User: The target is a DUF6941 family protein from Listeria.

Target sequence: MTRIASFVCCLALNQDDNQIKIVNPINTVKLKRLPNNFSFIINFTLVDFDANTENLLKVTIKDPSDKIVFDSGELPYPKGYINDNKTTNSINIALNLSNLMIESFGEYNIFIKSHEKQIDSFPLYFEEDGSYEQ

Starting nanobody, numbered sequentially: EVQLVESGGGLVQAGGSLRLSCAASGFTGRYLGTTWYRQAPGKEREWVAAIRSDGSTGYADSVKGRFTISRDNSKNTVYLQMNSLKPEDTAVYYCNVRVQLRDWVTLGYWGQGTQVTVSS

The two are predicted to dock like this:
């Protein structure tokens, strides 16, 4: 059964010494004003996917009013594979979202679907900066 | 379909050598690079060496000078030559192959691992 592991939103994936490093994981983003543009990365691992079917992944983000503000469209990823050691299959997936328009504060939800079936969802919060500067 | 086959692991005496292979086929997207990781029992997975699509390489300090990563583009195979092996190198070795599916989407495929055991 397909599952999501190691989900994180972050500001960057950097390579130092050819390592992929998660930089500034985020759960709550503070913004001074709206509307605003925000760039970030959604990173996760898809595990235990069905080796016998073509797999289509879709990522959508809805704002606090349930309005879709991002839709990846269908992203193909290969069928599962088997090697001699027979362990669980996995694929790391990183989406680099540039200039997502933020028009309201509150809970945004990131939905991950495969074959039109929702696998999981994850919250990300946008809040007004407490400094109250414009 | 994507296939990743790691091979070349085994039991070797300290001071010996092994050559690991990561053979990949069926990519969707543009090849970005291959990274070897290892994981010893009870420890976190650590990176070991990487090669990028432009041929540039990097190594963890613990293996620098002993391990060499290389790629045979004609066979889509990446090798990890491991010389002067130490008992501390004992681990399951994994390859991770990264491709760019779209300008904003990167996929990383994990192999299933190959065991390296270095006896003293």
């Amino acid at each position: 059964m397909t599952r999501i592991a190691s989900f994180v939103c972050c500001l960057a994936l950097n390579q130092d010494d050819n390592q992929i490093k998660i930089v500034n994981p985020i759960n709550t983003v503070k913004l001074k004003r709206l509307p605003n543009n925000f760039s970030f990365i959604i990173n996760f691992t898809l595990v235990d996917f069905d080796a016998n079917t073509e797999n289509l992944l879709k990522v959508t983000i809805k704002d606090p009013s349930d309005k879709i503000v991002f839709d990846s469209g269908e992203l193909p990823y290969p069928k599962g594979y088997i090697n001699d050691n027979k362990t669980t299959n996995s694929i790391n997936i990183a989406l680099n979202l540039s200039n997502l328009m933020i028009e309201s504060f509150g809970e945004y939800n990131i939905f991950i679907k495969s074959h039109e079936k929702q696998i999981d969802s994850f919250p990300l919060y946008f809040e007004e900066d407490g400094s109250y500067e414009q | 379909e994507v296939q990743l086959v790691e091979s070349g692991g085994g039991l070797v005496q300290a001071g010996g050598s092994l050559r690991l292979s990561c053979a990949a086929s069926g990519f969707t997207g543009r090849y970005l690079g291959t990274t070897w990781y290892r994981q010893a029992p009870g420890k976190e997975r650590e990176w070991v060496a990487a090669i990028r699509s432009d041929g540039s390489t990097g190594y963890a300090d613990s293996v620098k000078g002993r391990f060499t990563i290389s790629r045979d583009n004609s066979k889509n195979t990446v090798y990890l030559q491991m010389n002067s092996l130490k008992p501390e190198d004992t681990a399951v070795y994994y390859c991770n192959v990264r491709v760019q599916l779209r300008d904003w989407v990167t996929l990383g495929y994990w192999g299933q691992g190959t065991q390296v055991t270095v006896s003293s």

Reply: Every structure here is modeled, so each effect on binding is a prediction rather than a measurement.

User: If we introduce p.Arg52Tyr in CDR2, should we expect the binder to improve?

Reply: No, expect a decline. The binder's Arg52 grazes target Gln15 and Asn18, while tyrosine only brushes Gln15. Such faint contacts don't explain the drop, and arginine stays.

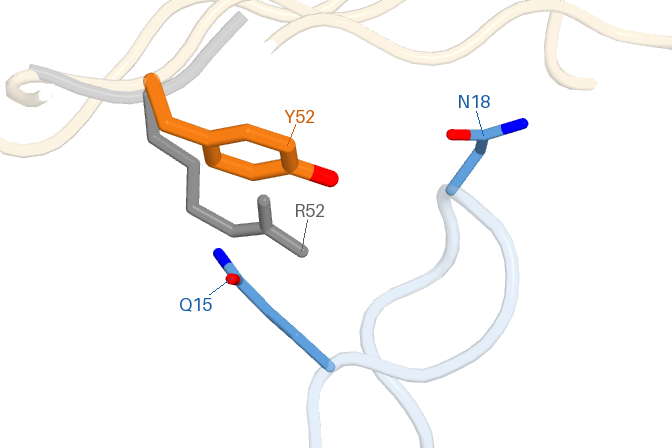
p.Arg52Tyr near target Gln15 and Asn18, with the old side chain gray, the new one orange and target residues blue. The close-ups each come from a single predicted structure, whose polar contacts are dashed; the discussion ignores those that don't recur across predictions.

User: True or false: the CDR3 variant p.Thr106Ala is predicted to bind less tightly than the running best.

Reply: False; predicted binding is roughly equal. Both residues make a backbone-to-backbone hydrogen bond with Ala94 in a target strand, so the side chain probably matters little. Threonine is retained.

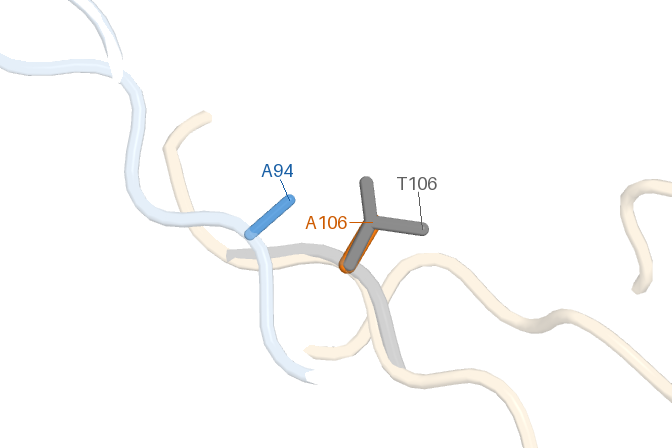
p.Thr106Ala beside target Ala94.

User: Is p.Gly108Val, also in CDR3, better, worse or the same for binding?

Reply: Worse, by prediction. Glycine's backbone pairs with that of target Asn92. Valine loses this hydrogen bond and only skims target Gln15, Ile91 and Asn92. The binder shifts, separating its Trp47 from target Gln19 and its Trp104 from target Leu95. A branched side chain may be too bulky here, so glycine stays.

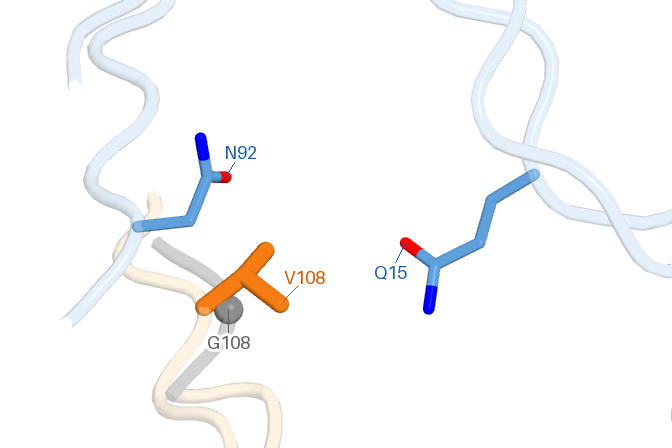
p.Gly108Val with target Gln15 and Asn92, the old binder superimposed on the new pose.

User: Should we expect p.Leu107Gly in CDR3 to improve the binder?

Reply: No, expect a steep decline. The binder's Leu107 rests against Ile91 and Ile93 in a target strand, and with glycine no reliable binding arrangement emerges. Leucine probably supplies a hydrophobic anchor, and it is kept.

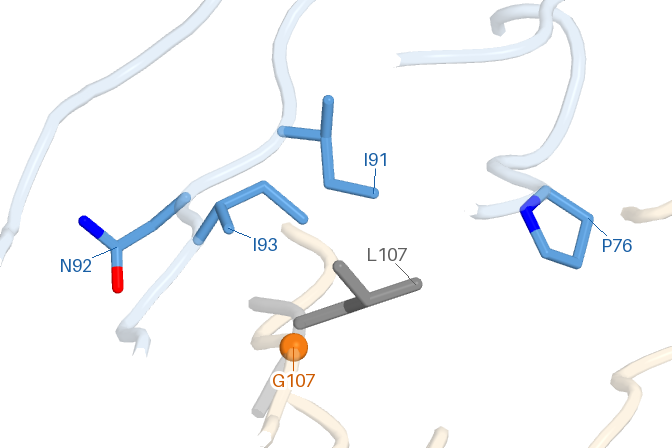
p.Leu107Gly amid target Pro76, Ile91, Asn92 and Ile93.

User: True or false: p.Arg102Trp in CDR3 weakens predicted binding.

Reply: True, it is predicted to bind less tightly. Arginine hydrogen-bonds to the backbone of target Glu74 and leans on Leu75 in the same loop. Tryptophan lies against target Leu75 and Pro76 without that bond, and the binder's Val105 loses touch with target Leu75. The large ring may crowd out its neighbor. Arginine remains.

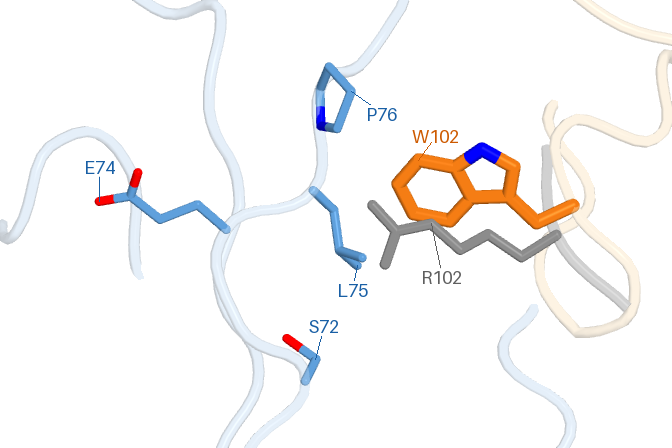
p.Arg102Trp with target Ser72, Glu74, Leu75 and Pro76.

User: Is the CDR3 candidate p.Arg98Thr better, worse or the same as the running best?

Reply: The same, as modeled. Arginine touches target Ile20, whereas threonine makes no lasting contact. Meanwhile, the binder's Arg52 settles against target Gln15 and hydrogen-bonds to it, perhaps offsetting the loss. The mutation is not adopted.

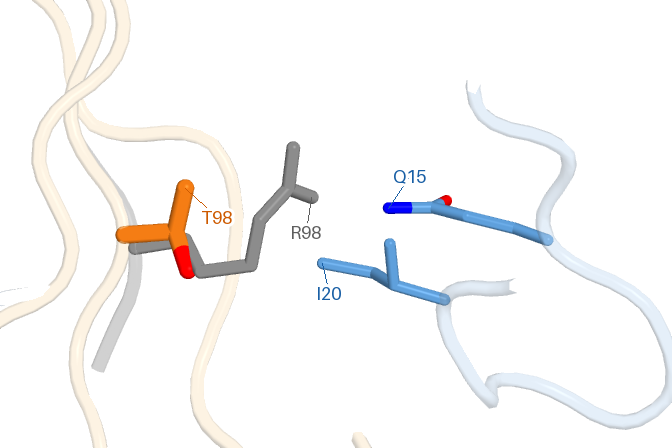
p.Arg98Thr near target Gln15 and Ile20.

User: If we introduce p.Trp104Phe in CDR3, should we expect an improvement?

Reply: No, expect weaker binding. Tryptophan nestles against target Phe70, Ser72 and Leu95, and its backbone pairs with target Asn96. Phenylalanine preserves all of this except the Leu95 contact, suggesting that the larger ring is needed to span this mostly hydrophobic patch. Tryptophan stays.

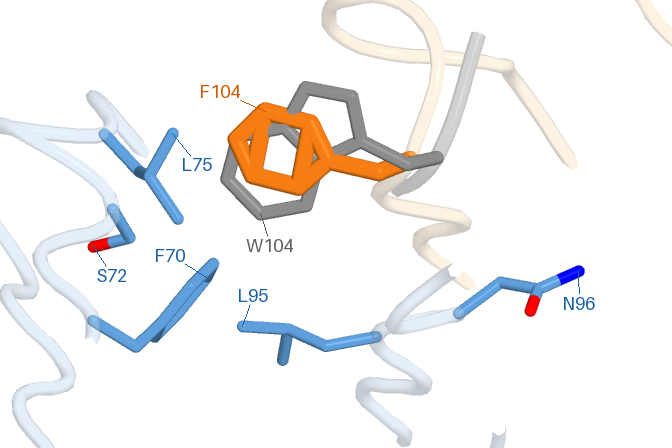
p.Trp104Phe among target Phe70, Ser72, Leu75, Leu95 and Asn96.

User: True or false: p.Arg102Glu is predicted to bind less tightly than the running best.

Reply: False; predicted binding is about equal. Glutamate gives up arginine's contacts with target Glu74 and Leu75 and forms no stable replacements. Those contacts therefore seem dispensable, which points to bulk as tryptophan's problem. The running best is unchanged.

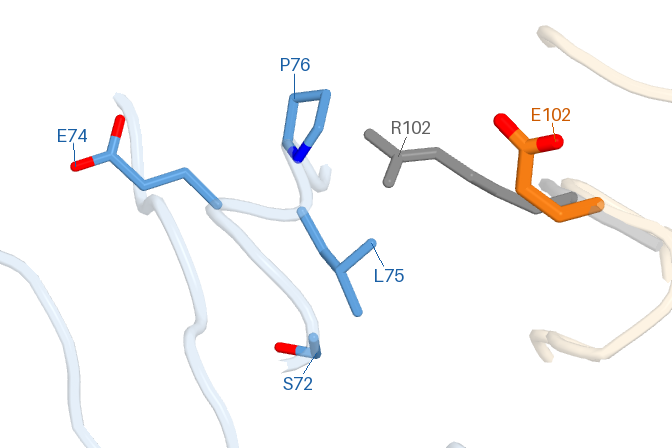
p.Arg102Glu with target Ser72, Glu74, Leu75 and Pro76.

User: Is p.Val105Tyr in CDR3 better, worse or the same for binding?

Reply: Better, by prediction. Valine reaches only target Leu75. Tyrosine spreads across target Leu75, Pro76, Ile93 and Leu95 and hydrogen-bonds to the Pro76 backbone. Its ring plausibly fills the hydrophobic space between loop and strand while its hydroxyl finds a polar partner. The binder's Asn96 also gains a hydrogen bond to target Asn92, and its Leu107 meets target Tyr77. This candidate becomes the running best.

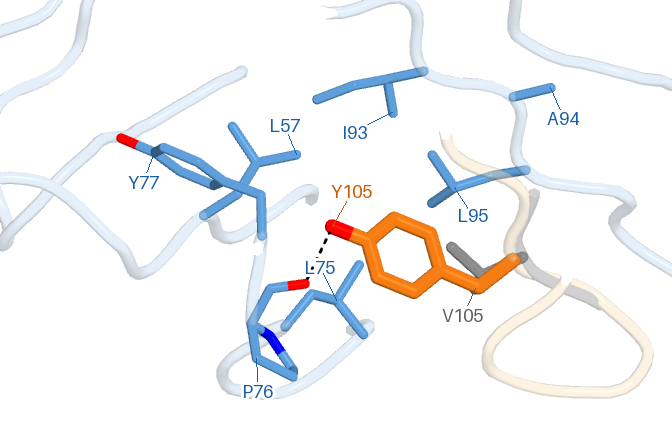
p.Val105Tyr among target Leu57, Leu75, Pro76, Tyr77, Ile93, Ala94 and Leu95.

User: If we add p.Leu107Glu, should we expect the binder to improve?

Reply: No, expect a severe decline. Leucine now sits against target Tyr77 and Ile91, and glutamate leaves the complex without a dependable modeled arrangement. Together with the glycine result, this suggests a need for nonpolar bulk. Leucine stays.

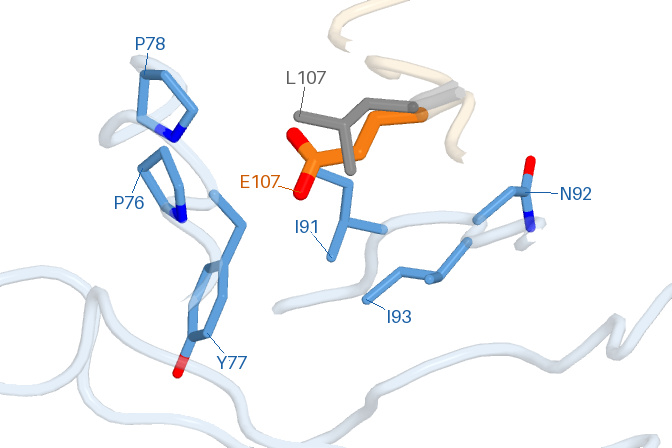
p.Leu107Glu superimposed on the earlier design's pose, with target Pro76, Tyr77, Pro78, Ile91, Asn92 and Ile93.

User: True or false: p.Arg102Tyr lowers predicted affinity.

Reply: False; predicted affinity is much the same. In the running best, arginine only brushes target Glu74, Leu75 and Pro76. Tyrosine fits more closely against the latter two without apparent benefit, so this position seems peripheral. Arginine is kept.

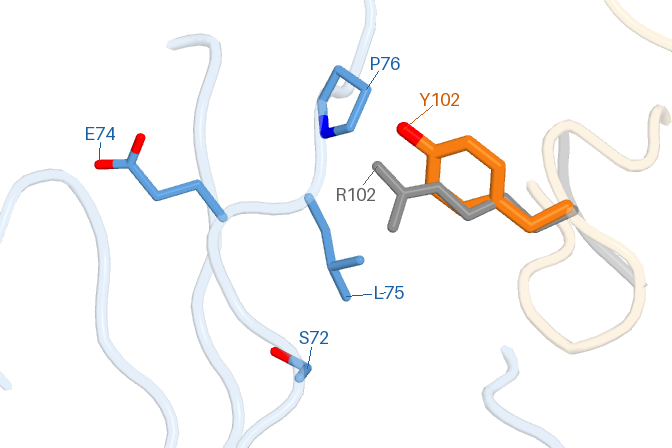
p.Arg102Tyr with target Ser72, Glu74, Leu75 and Pro76.

User: Is p.Tyr105Arg better, worse or the same as the running best?

Reply: Far worse, as modeled. Tyrosine's contacts with target Leu75, Pro76, Ile93 and Leu95 vanish, along with its hydrogen bond. The binder docks differently, leaving arginine against target Ser90. The hydrophobic site probably cannot accommodate the charge, and tyrosine remains.

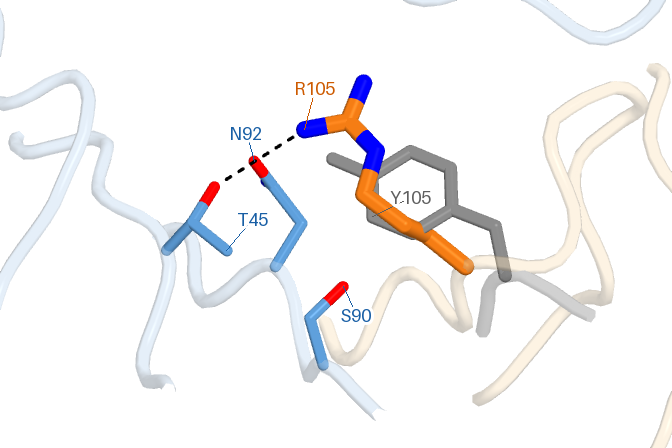
p.Tyr105Arg with target Thr45, Ser90 and Asn92, the old binder superimposed on the new pose.

User: Should we expect an improvement from p.Gly108Ser?

Reply: Yes, improvement is expected. Serine keeps the backbone pairing with target Asn92, probably because it is small enough to fit where valine does not. The binder shifts: its Phe27 meets target Tyr77 and Pro78, and its Tyr37 hydrogen-bonds to the backbone of target Asn18. In exchange, binder Asn96, Leu107 and Gln112 lose their contacts with target Asn92, Ile91 and Asn83, respectively. The gain may come from this reseating, since serine itself adds no contact. This is the new running best.

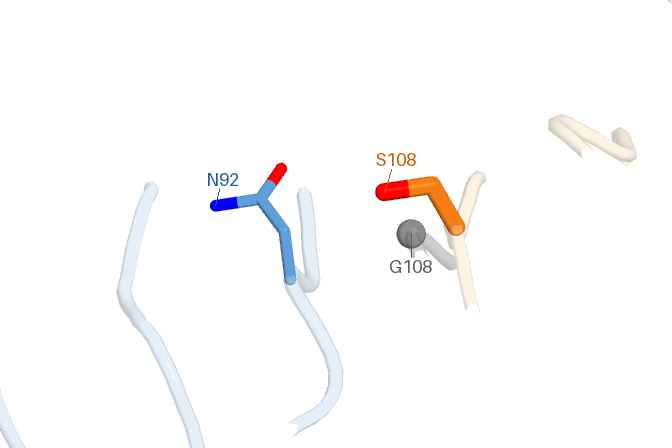
p.Gly108Ser beside target Asn92.

User: True or false: adding p.Arg52Asn weakens predicted binding.

Reply: True, it is predicted to bind less tightly. The binder's Arg52 now forms a salt bridge with Asp17 in a target loop, while the shorter, neutral asparagine has no consistent partner. Binder Leu107 gains contact with target Ile93, but binder Phe27 and Ala50 part from target Tyr77 and Asp17, respectively. Arginine stays.

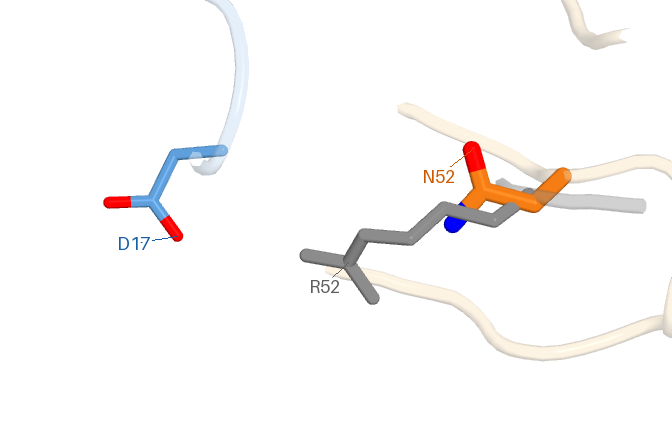
p.Arg52Asn near target Asp17.

User: Is p.Arg52Ile better, worse or the same for binding?

Reply: Worse, by prediction. Isoleucine just grazes target Gln15 and cannot replace the salt bridge to target Asp17. The binder's Tyr37 also loses its hydrogen bond to target Asn18. Arginine is retained: its reach and charge seem suited to this polar region, though tyrosine's earlier decline occurs without a salt bridge to lose.

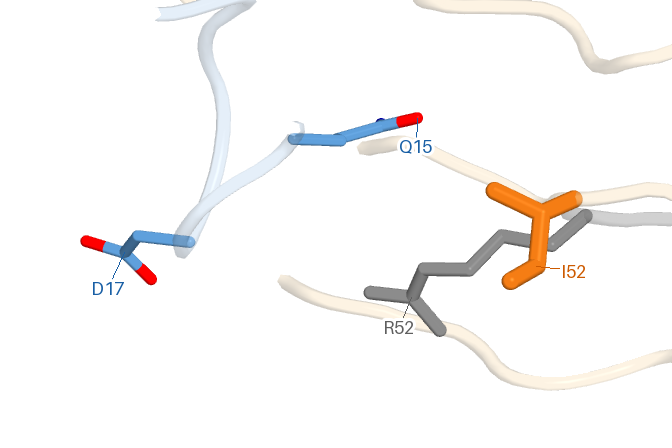
p.Arg52Ile near target Gln15 and Asp17.

User: If we introduce p.Phe27Asn in CDR1, should we expect the binder to improve?

Reply: Yes, expect an improvement. Phenylalanine lies against target Pro76, Tyr77 and Pro78, whereas asparagine makes no persistent contact. The binder's Glu1 also leaves target Lys79. These losses don't explain the gain, but the mutation is carried forward.

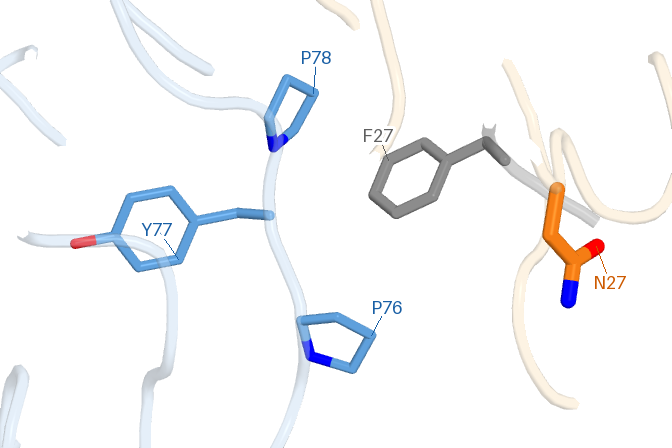
p.Phe27Asn near target Pro76, Tyr77 and Pro78.

User: Which design comes out best overall?

Reply: The one combining p.Phe27Asn, p.Val105Tyr and p.Gly108Ser. It is predicted to bind far better than the starting nanobody, with a confidently modeled interface.

Its sequence: EVQLVESGGGLVQAGGSLRLSCAASGNTGRYLGTTWYRQAPGKEREWVAAIRSDGSTGYADSVKGRFTISRDNSKNTVYLQMNSLKPEDTAVYYCNVRVQLRDWYTLSYWGQGTQVTVSS

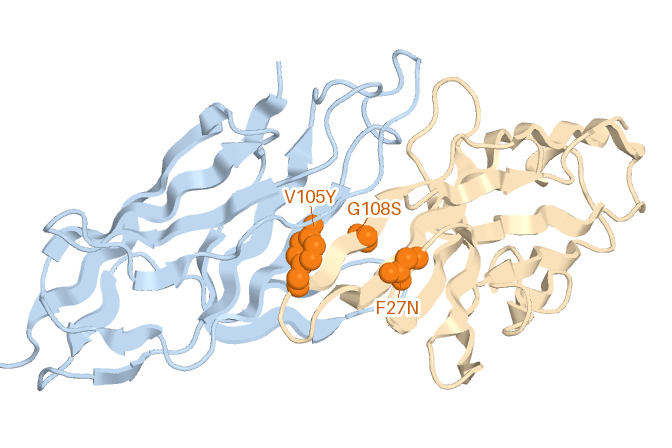
The final complex, with the target pale blue, the binder pale orange and side chains that differ from the start as orange spheres.

User: What does this target want from a binder?

Reply: The predictions favor a CDR3 whose backbone pairs with the target's strand: binder positions 104, 106 and 108 with target Asn96, Ala94 and Asn92. Position 106 accepts threonine or alanine, while 108 does best with a small serine.

Hydrophobic side chains appear to anchor this pairing. In the final model, binder Trp104 covers target Ser72, Leu75 and Leu95. Binder Tyr105 lies against target Leu75, Ile93 and Leu95 and hydrogen-bonds to target Pro76, while binder Leu107 meets target Tyr77 and Pro78. Outside CDR3, the predictions favor arginine at 52, paired with target Asp17, and asparagine over phenylalanine at 27. Binder framework residues, including Tyr37, Trp47 and Trp110, also touch the target but are not varied here.

Binder positions 98 and 102 look more forgiving, apart from tryptophan at 102. The predictions argue most strongly against arginine at 105 and glycine or glutamate at 107, and also against phenylalanine at 104, valine at 108, and tyrosine, asparagine or isoleucine at 52.